# Varying a minibinder against a bacterial response regulator domain

The target was a bacterial response regulatory domain-containing protein, possibly just one domain of it: MSAPTILVTDDDEAIREVVQMTLEIIAGWSVLTAASGAEAVEVARAHQPDAVLMDMMMPGMNGLEATAALAADETTRHIPVVLLTAKAQVDDAPGVRGVIAKPFAARELPAQMAELLGWPAP

The starting design was a minibinder of 92 residues: SDEMLRELVEIMRKVGFDLSELEKQLVQALIDELDPERAEKDMRRLFKRLISIRMKREGGGGEEPPKAEVEKAAEAPMKRYRELLEERRRRQ

Folding the sequences together gives this model.
């Protein structure tokens, strides 16, 4: 079975790179990246990842707006989105599968994602 | 171990790169990795990427730093990492 592909979206390059390497190294998953909500929508349409890890707070199109755009599009509405946010809870939002709180532990991140997505533990 | 993490954090600091808590956690995960070839490859990738991001930010955020400068900056932490692995093996 091939590893799932995660689209990691965060406007902070250092966070984006560390999260990418965490998922690749700890879970063995494939990772694509986006630096903005708008880019995440375009990458998701073009590359059809198995899930999106979406930072909430981004300039321009924030994580909720990007998630709504994915949910509105027939080609991407099937892709589950996990939000990464400092807030403990996010109001009911279309397309959000779950939330992971910041700060998070690198070793726990893949297992937290897998649980929310209904995937086997990595 | 904690000792290996502290040593690597310090050498990174000496070459100008303070590691965040998340970055330290990833370094620790690689220290704990049992496959030494995989751990070394991933540690080198990690150090080079972190150094590259920091150099880009210090240079005004425009262009990627020269590959040779990133490789050079990574030499000291990678050398120390390999030394610490050898020391751990001798103790076992």
């Amino acid at each position: 079975m091939s590893a799932p592909t995660i689209l990691v979206t965060d406007d902070d390059e250092a966070i984006r790179e560390v999260v990418q390497m965490t998922l690749e190294i700890i879970a063995g998953w494939s990772v694509l990246t986006a630096a903005s909500g708008a880019e995440a929508v375009e990458v998701a349409r073009a590359h059809q990842p198995d899930a999106v890890l979406m930072d909430m707070m981004m300039p321009g199109m924030n994580g909720l707006e990007a998630t709504a755009a994915l949910a509105a599009d027939e080609t991407t509405r099937h892709i589950p989105v996990v939000l990464l946010t400092a807030k403990a809870q996010v109001d009911d939002a279309p397309g959000v599968r779950g939330v992971i709180a910041k700060p998070f532990a690198a070793r726990e991140l893949p297992a937290q994602m897998a649980e929310l997505l209904g995937w086997p533990a990595p | 171990s904690d000792e290996m993490l502290r040593e690597l954090v310090e050498i990174m600091r000496k070459v100008g790169f303070d590691l965040s808590e998340l970055e330290k956690q990833l370094v620790q995960a690689l220290i704990d990795e049992l496959d030494p070839e995989r751990a070394e490859k991933d540690m080198r990738r990690l150090f080079k990427r972190l150094i590259s991001i920091r150099m880009k930010r210090e240079g005004g955020g425009g262009e990627e730093p020269p590959k040779a400068e990133v490789e050079k900056a990574a030499e000291a932490p990678m050398k120390r990492y390999r030394e610490l692995l050898e020391e751990r093996r001798r103790r076992q």

The site combined an oily patch with a charged rim. Target residues A14, V18, M21, I25 and I26 formed a hydrophobic stripe along a helix, bordered by the acidic D12, E13, E17 and E24. On the other side lay the target's F104, A105, A106 and positively charged R107. The binder's second helix covered part of the stripe and the stretch around A106, while its third helix ran along the acidic border.

All structures and outcomes here were computed rather than measured, with a model judging each interface. Each mutant was built on the running best, initially the starting design, and compared with it.

## 1. R to P at position 49

R49, in the binder's third helix, lay against target E17 and M21 and formed a salt bridge with E17. With proline there, predicted binding was greatly reduced.

The model could not place this mutant reliably on the target. Proline lacks both arginine's charge and the backbone NH that a helix uses for hydrogen bonding, so it probably distorted the helix as well as removing the bridge.

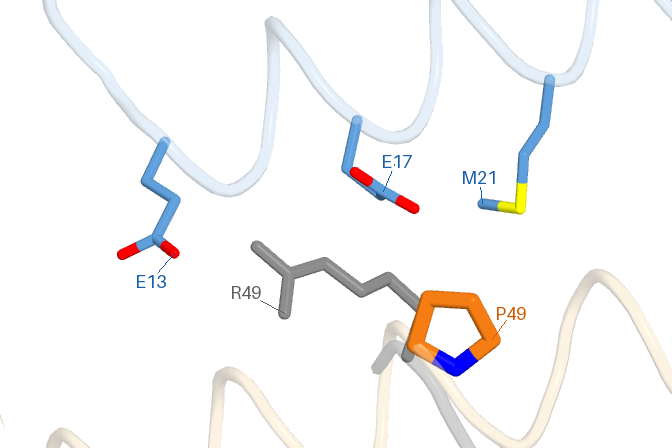
R to P at position 49 near target E13, E17 and M21, with the old side chain in gray, the new one in orange and target residues in blue. Here and below, any dashes link polar atoms that lie close in one sampled model; some don't hold up in repeat predictions, and the text doesn't count them.

## 2. R to N at position 49 and L to Y at position 50

This mutant replaced the same arginine along with its neighbor L50, which only grazed target V18. Predicted binding was essentially unchanged, and the starting design stayed.

Binder N49 hydrogen-bonded to target E17, while Y50 rested on target A14 and E17 and hydrogen-bonded to the A14 backbone. The salt bridge at position 49 was gone, as was one between binder R57 and target D12. Gains may have offset losses, though the two substitutions could not be judged separately.

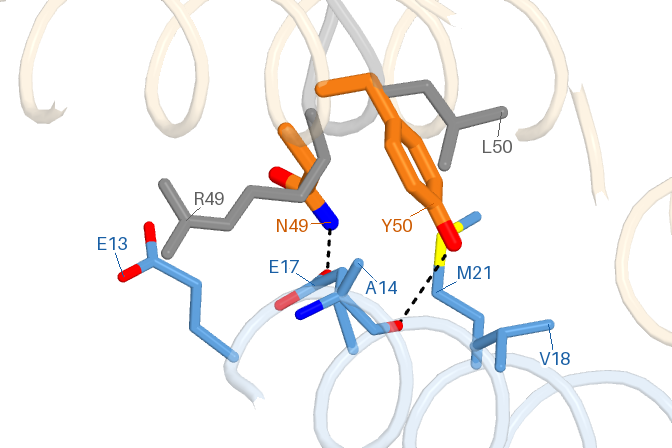
R to N at position 49 and L to Y at position 50, with target A14, E17, V18 and M21.

## 3. D to A at position 32

D32, at the end of the binder's second helix, formed a salt bridge with target R107. The alanine mutant was less likely to bind, by the model.

A32 made no consistent contact with the target. A hydrogen bond appeared between binder R38 and the backbone of target I25, but apparently did not make up for the missing charge pair.

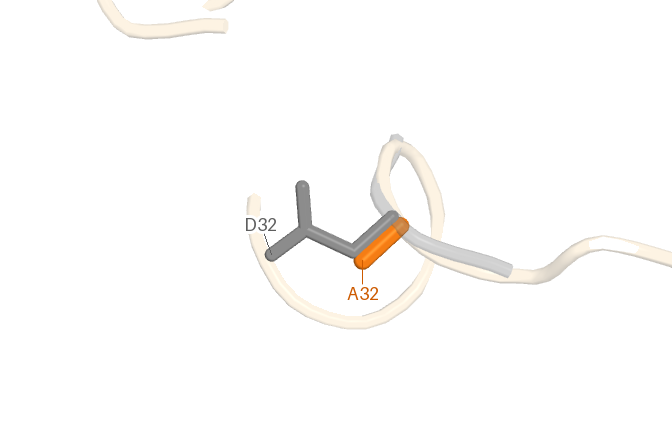
D to A at position 32, with the old binder laid onto the new pose and no target residue close enough to draw.

## 4. E to Y at position 23 and L to F at position 26

Both residues sat in the binder's second helix, where E23 touched target V18 and L26 touched V18 and M21. Predicted binding was sharply reduced.

No dependable pose emerged. Two aromatic rings may have been too bulky for the helix to settle on the hydrophobic stripe, although either substitution alone could have been responsible.

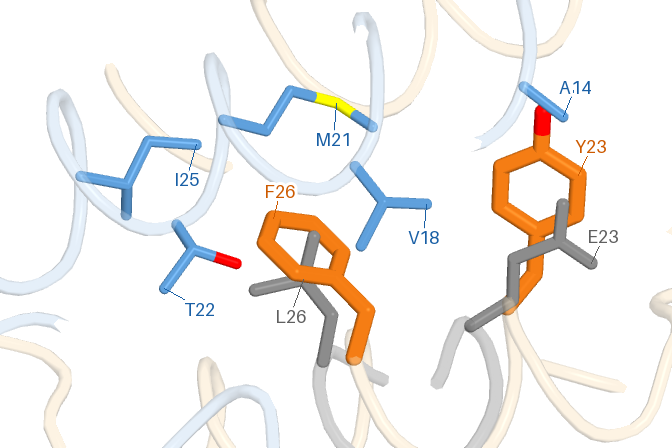
E to Y at position 23 and L to F at position 26, with target V18, M21, T22 and I25.

## 5. A to E at position 29

A29, also in the binder's second helix, made only glancing contact with target I26 and R107. By the model, glutamate made the design far less likely to bind.

The complex was too uncertain for its contacts to be read. Glutamate could in principle have paired with target R107, but a plausible explanation is that it pushed a charge against the oily I26, where shedding water would be costly.

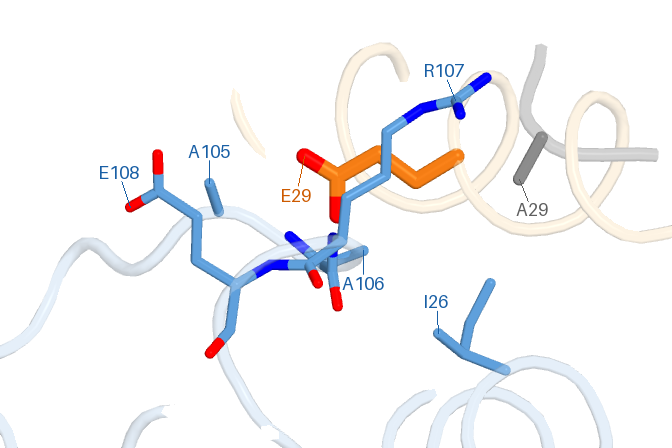
A to E at position 29, laid onto the earlier design's pose, with target I26, A106, R107 and E108.

## 6. R to K at position 49

Lysine replaced the binder arginine that bridged to target E17 and leaned on M21. Predicted binding improved, and this mutant became the running best.

K49 kept both the salt bridge and the contact with M21, though it no longer lay against E17 as arginine had. Its slimmer tip may have fitted more easily, but the contacts did not clearly explain the gain.

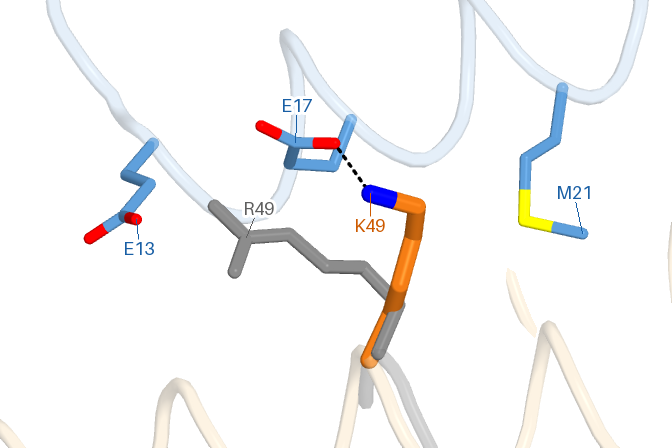
R to K at position 49, with target E13, E17 and M21.

## 7. I to H at position 53

I53, a turn further along the binder's third helix, nestled against target E13, A14 and E17. Histidine brought a large reduction in predicted binding.

Of those partners, H53 retained only A14. The salt bridges from binder K49 to target E17 and from binder R57 to target D12 also disappeared. A flat, polar ring probably fitted this spot less well than an aliphatic side chain and unsettled its neighbors.

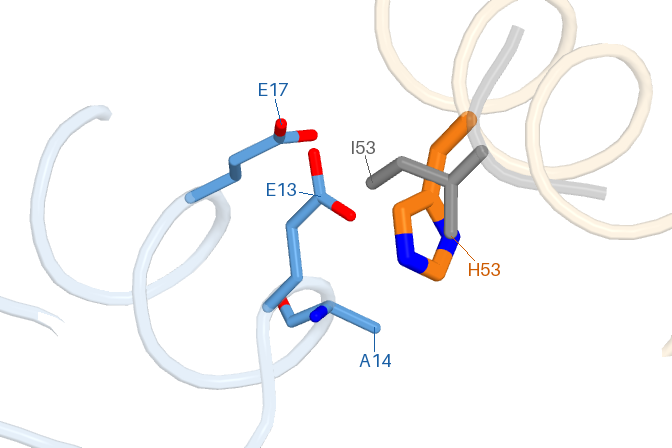
I to H at position 53, with target E13, A14 and E17.

## 8. A to I at position 29

Isoleucine replaced the small binder alanine that just reached target I26 and R107. The mutant was far more likely to bind, by the model, and became the running best, carrying both I29 and K49.

I29 pressed against target I26, A106 and R107. Elsewhere, binder K49 moved its salt bridge from target E17 to E13, and binder R45 picked up E17. Binder L30 and I53 eased away from target I25 and E17, respectively.

Isoleucine most likely filled a hydrophobic space that alanine had left partly empty. That would also fit the glutamate result, since the nonpolar stem of a target arginine can line a site that is inhospitable to charge.

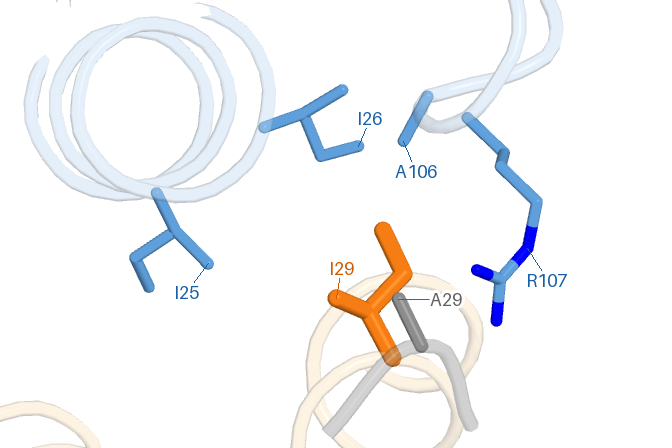
A to I at position 29, with target I25, I26, A106 and R107.

## 9. V to L at position 9 and L to E at position 22

V9, in the binder's first helix, had no regular partner on the target, while L22, in the second, sat against target V18 and F104. Together the substitutions greatly reduced predicted binding.

The model found no convincing arrangement for the complex. A charge placed against two hydrophobic residues was the likelier cause, but the substitution at position 22 was never tested alone.

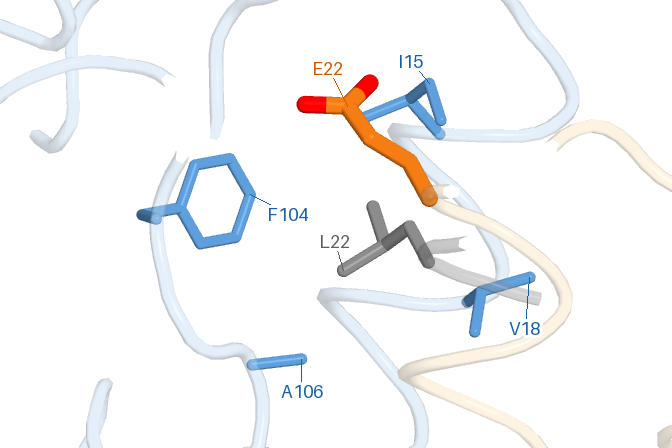
L to E at position 22, with target I15, V18, F104 and A106.

## 10. I to E at position 11

I11 belonged to the binder's first helix and made no lasting contact with the target. Predicted binding stayed about the same, and the substitution was not kept.

E11 did not engage the target either. The new charge was probably tolerated because it lay outside the interface.

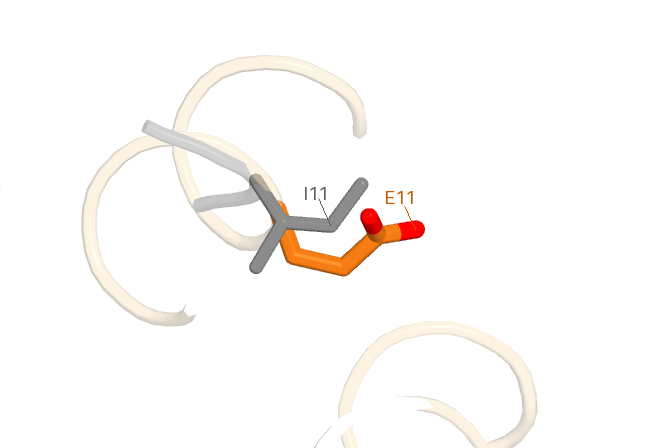
I to E at position 11, with no target residue close enough to draw.

## 11. I to Y at position 29

Tyrosine replaced the binder isoleucine lodged against target I26, A106 and R107. The model rated this mutant less likely to bind.

Y29 touched target I25, I26 and R107 but not A106. Among other shifts, binder L26 moved from target V18 to T22, and binder K49 took over the bridge to target E17 from R45. The ring seemed too large for the space, nudging the binder into a different fit.

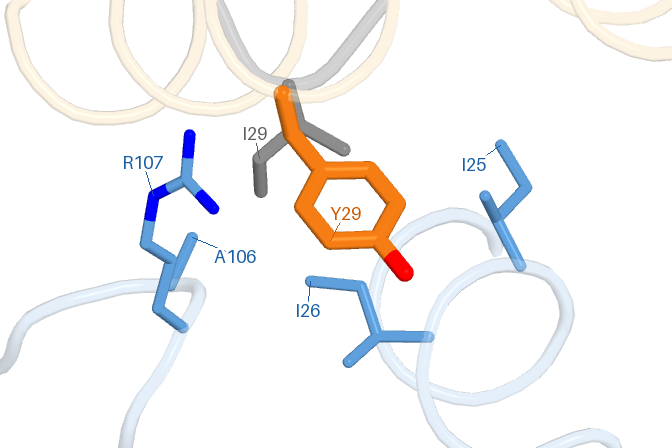
I to Y at position 29, with target I25, I26, A106 and R107.

## 12. R to P at position 45

R45, in the binder's third helix, formed salt bridges with target E17 and E24 and lay across M21. Predicted binding was much reduced with proline.

P45 had no stable contact with the target, although binder L30 regained its hold on target I25. Losing the bridges and straining the helix could both have contributed, and proline alone could not distinguish them.

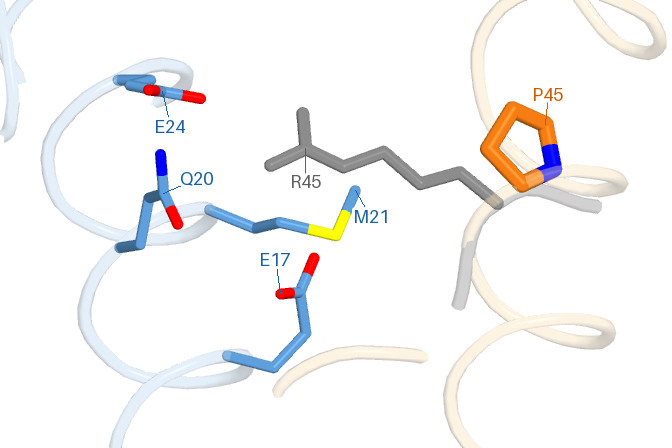
R to P at position 45, with target E17, Q20, M21 and E24.

## 13. R to K at position 57

In the running best, R57 of the binder's third helix only brushed target D12. Lysine left predicted binding about level and was not carried forward.

K57 made no persistent contact. With the charge preserved and the old interaction already marginal, there was probably little to lose.

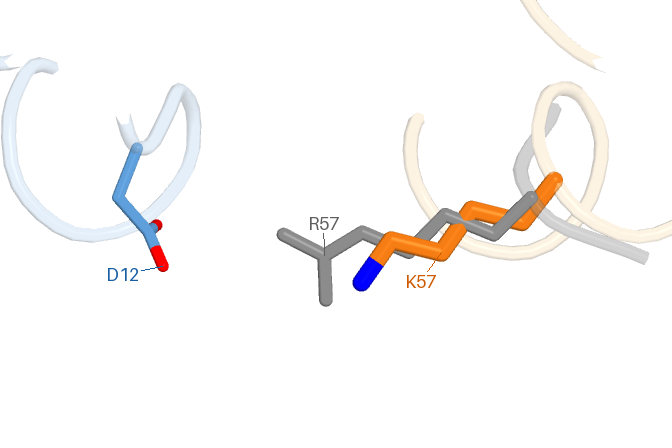
R to K at position 57, with target D12.

## 14. F to Y at position 17 and L to I at position 30

Binder F17 lay in a loop without a consistent target contact, and L30, in the second helix, lightly touched target I25. The pair improved predicted binding, and both joined the running best.

Binder Y17 grazed target A14, I30 grazed target M21 and I25, and binder E33 now rested on I25. A subtle reseating of the second helix may have helped, but such faint contacts did not show which substitution mattered.

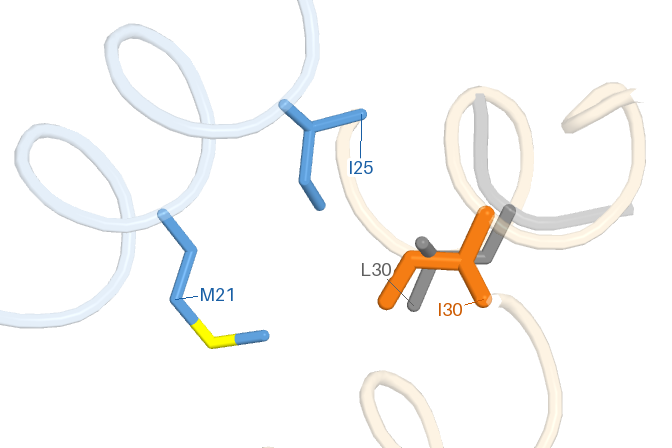
L to I at position 30, with target M21 and I25.

## 15. I to H at position 53

This time histidine entered a design in which binder I53 touched target E13 and A14. Predicted binding was reduced, though less steeply than in mutant 7.

H53 lay against target E13 and hydrogen-bonded to it, but lost A14. The bridges from binder R45 to target E17 and from binder K49 to E13 also went. The new hydrogen bond apparently could not repay the lost packing and charge pairing.

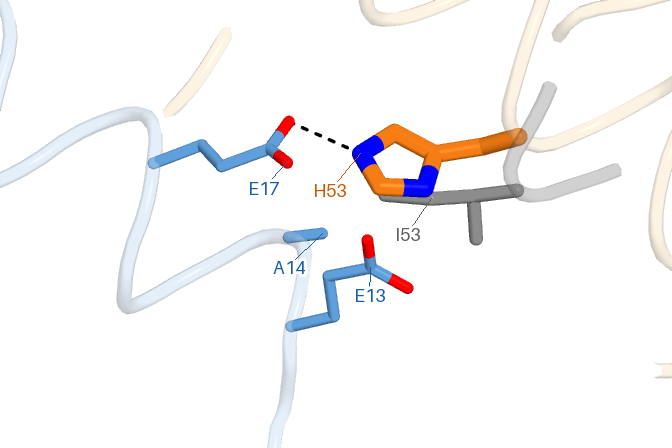
I to H at position 53, beside target E13, A14 and E17.

## 16. D to Y at position 42 and Y to F at position 81

D42, in the binder's third helix, touched target I25, while Y81, in the fourth, had no regular target contact. By the model, the mutant was about as likely to bind as the running best, which stayed.

Y42 covered target M21 and I25 and hydrogen-bonded to E24, while F81 remained uninvolved. Binder L22 gained target I15, binder I29 gained I25, and binder E33 shifted from I25 to I26. The richer contacts brought no clear predicted benefit, for no evident reason.

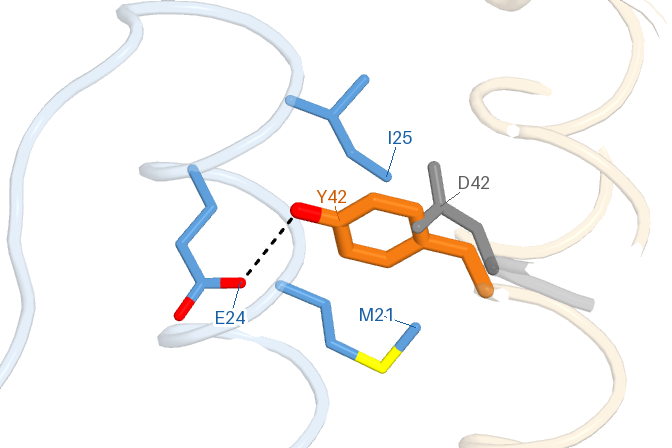
D to Y at position 42, with target M21, E24 and I25.

## 17. L to I at position 46

L46, in the binder's third helix, rested on target M21. Predicted binding was effectively unchanged with isoleucine, so leucine was retained.

I46 met the same methionine. Either hydrophobic shape seemed able to cover this part of the stripe.

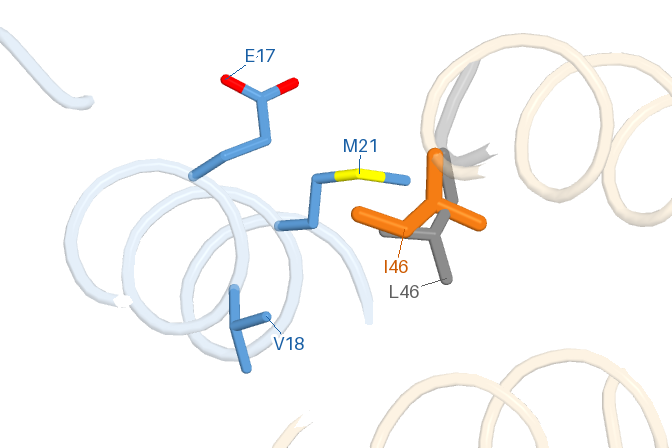
L to I at position 46, with target E17, V18 and M21.

## 18. L to A at position 26 and D to Y at position 42

Binder L26 lay over target V18 and M21, and D42 over target I25. Replacing both made no appreciable difference to predicted binding, and neither substitution was kept.

A26 touched only V18, while Y42 again covered target M21 and I25 and hydrogen-bonded to E24. Binder L22, I29 and E33 gained target I15, I25 and I26, respectively. Either the leucine's bulk was dispensable or tyrosine compensated by reaching M21 from the other helix.

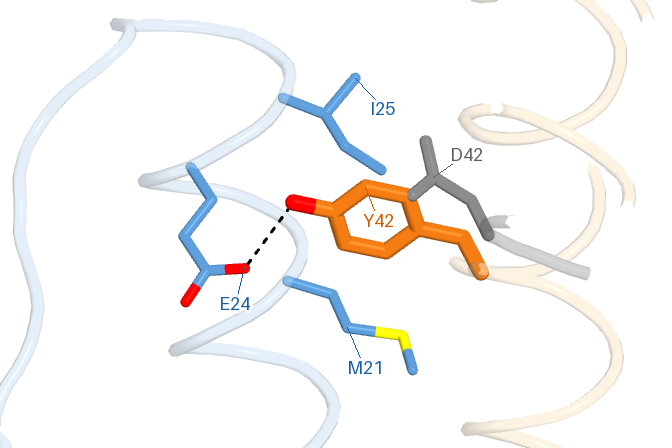
D to Y at position 42, beside target M21, E24 and I25.

## 19. I to N at position 53

Asparagine replaced the binder isoleucine that sat against target E13 and A14. The result was less likely to bind, by the model.

N53 kept E13 but lost A14. Asparagine is fairly close to isoleucine in size, so together with the histidine mutants this suggested a preference for a nonpolar side chain, despite the acidic surroundings.

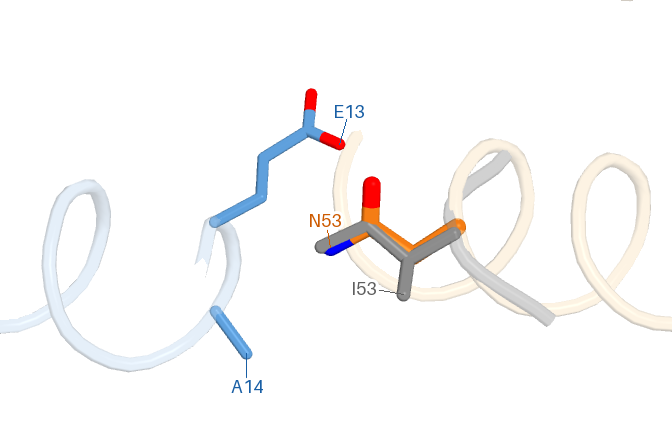
I to N at position 53, with target E13 and A14.

## The final design and what the predictions favored

The best design overall was mutant 14: SDEMLRELVEIMRKVGYDLSELEKQLVQIIIDELDPERAEKDMRRLFKKLISIRMKREGGGGEEPPKAEVEKAAEAPMKRYRELLEERRRRQ

It carried F to Y at position 17, A to I at position 29, L to I at position 30 and R to K at position 49. Its interface was modelled with confidence, and predicted binding was greatly improved over the start.

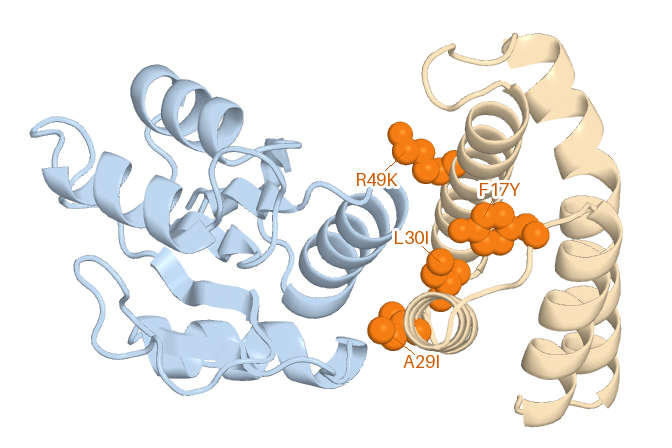
The whole final complex, with the target in pale blue, the binder in pale orange and side chains that differ from the start as orange spheres.

The predictions favored well-fitted aliphatic side chains over the target's hydrophobic surface. The clearest case was binder position 29, facing target I26, A106 and R107, where isoleucine was preferred to small alanine, bulky tyrosine and charged glutamate. Position 53 likewise favored isoleucine over polar replacements against target E13 and A14. Binder L22 covered target V18 and F104, and either leucine or isoleucine at position 46 suited target M21. Binder Y17 and I30 were favored as a pair.

Around that patch, the predictions favored complementary charges: binder D32 opposite target R107, and binder R45 and K49 along target E13, E17 and E24, with lysine preferred to arginine at position 49. Binder K56 also bridged to target E13, and binder Q25 hydrogen-bonded to the backbone of target A106, though neither was varied.

By the model, the things to avoid were proline in the third helix, a negative charge at position 29, polar residues at position 53 and loss of the acid at position 32. Glutamate at position 22 and aromatic rings at positions 23 and 26 also looked unfavorable, although that evidence came only from paired substitutions.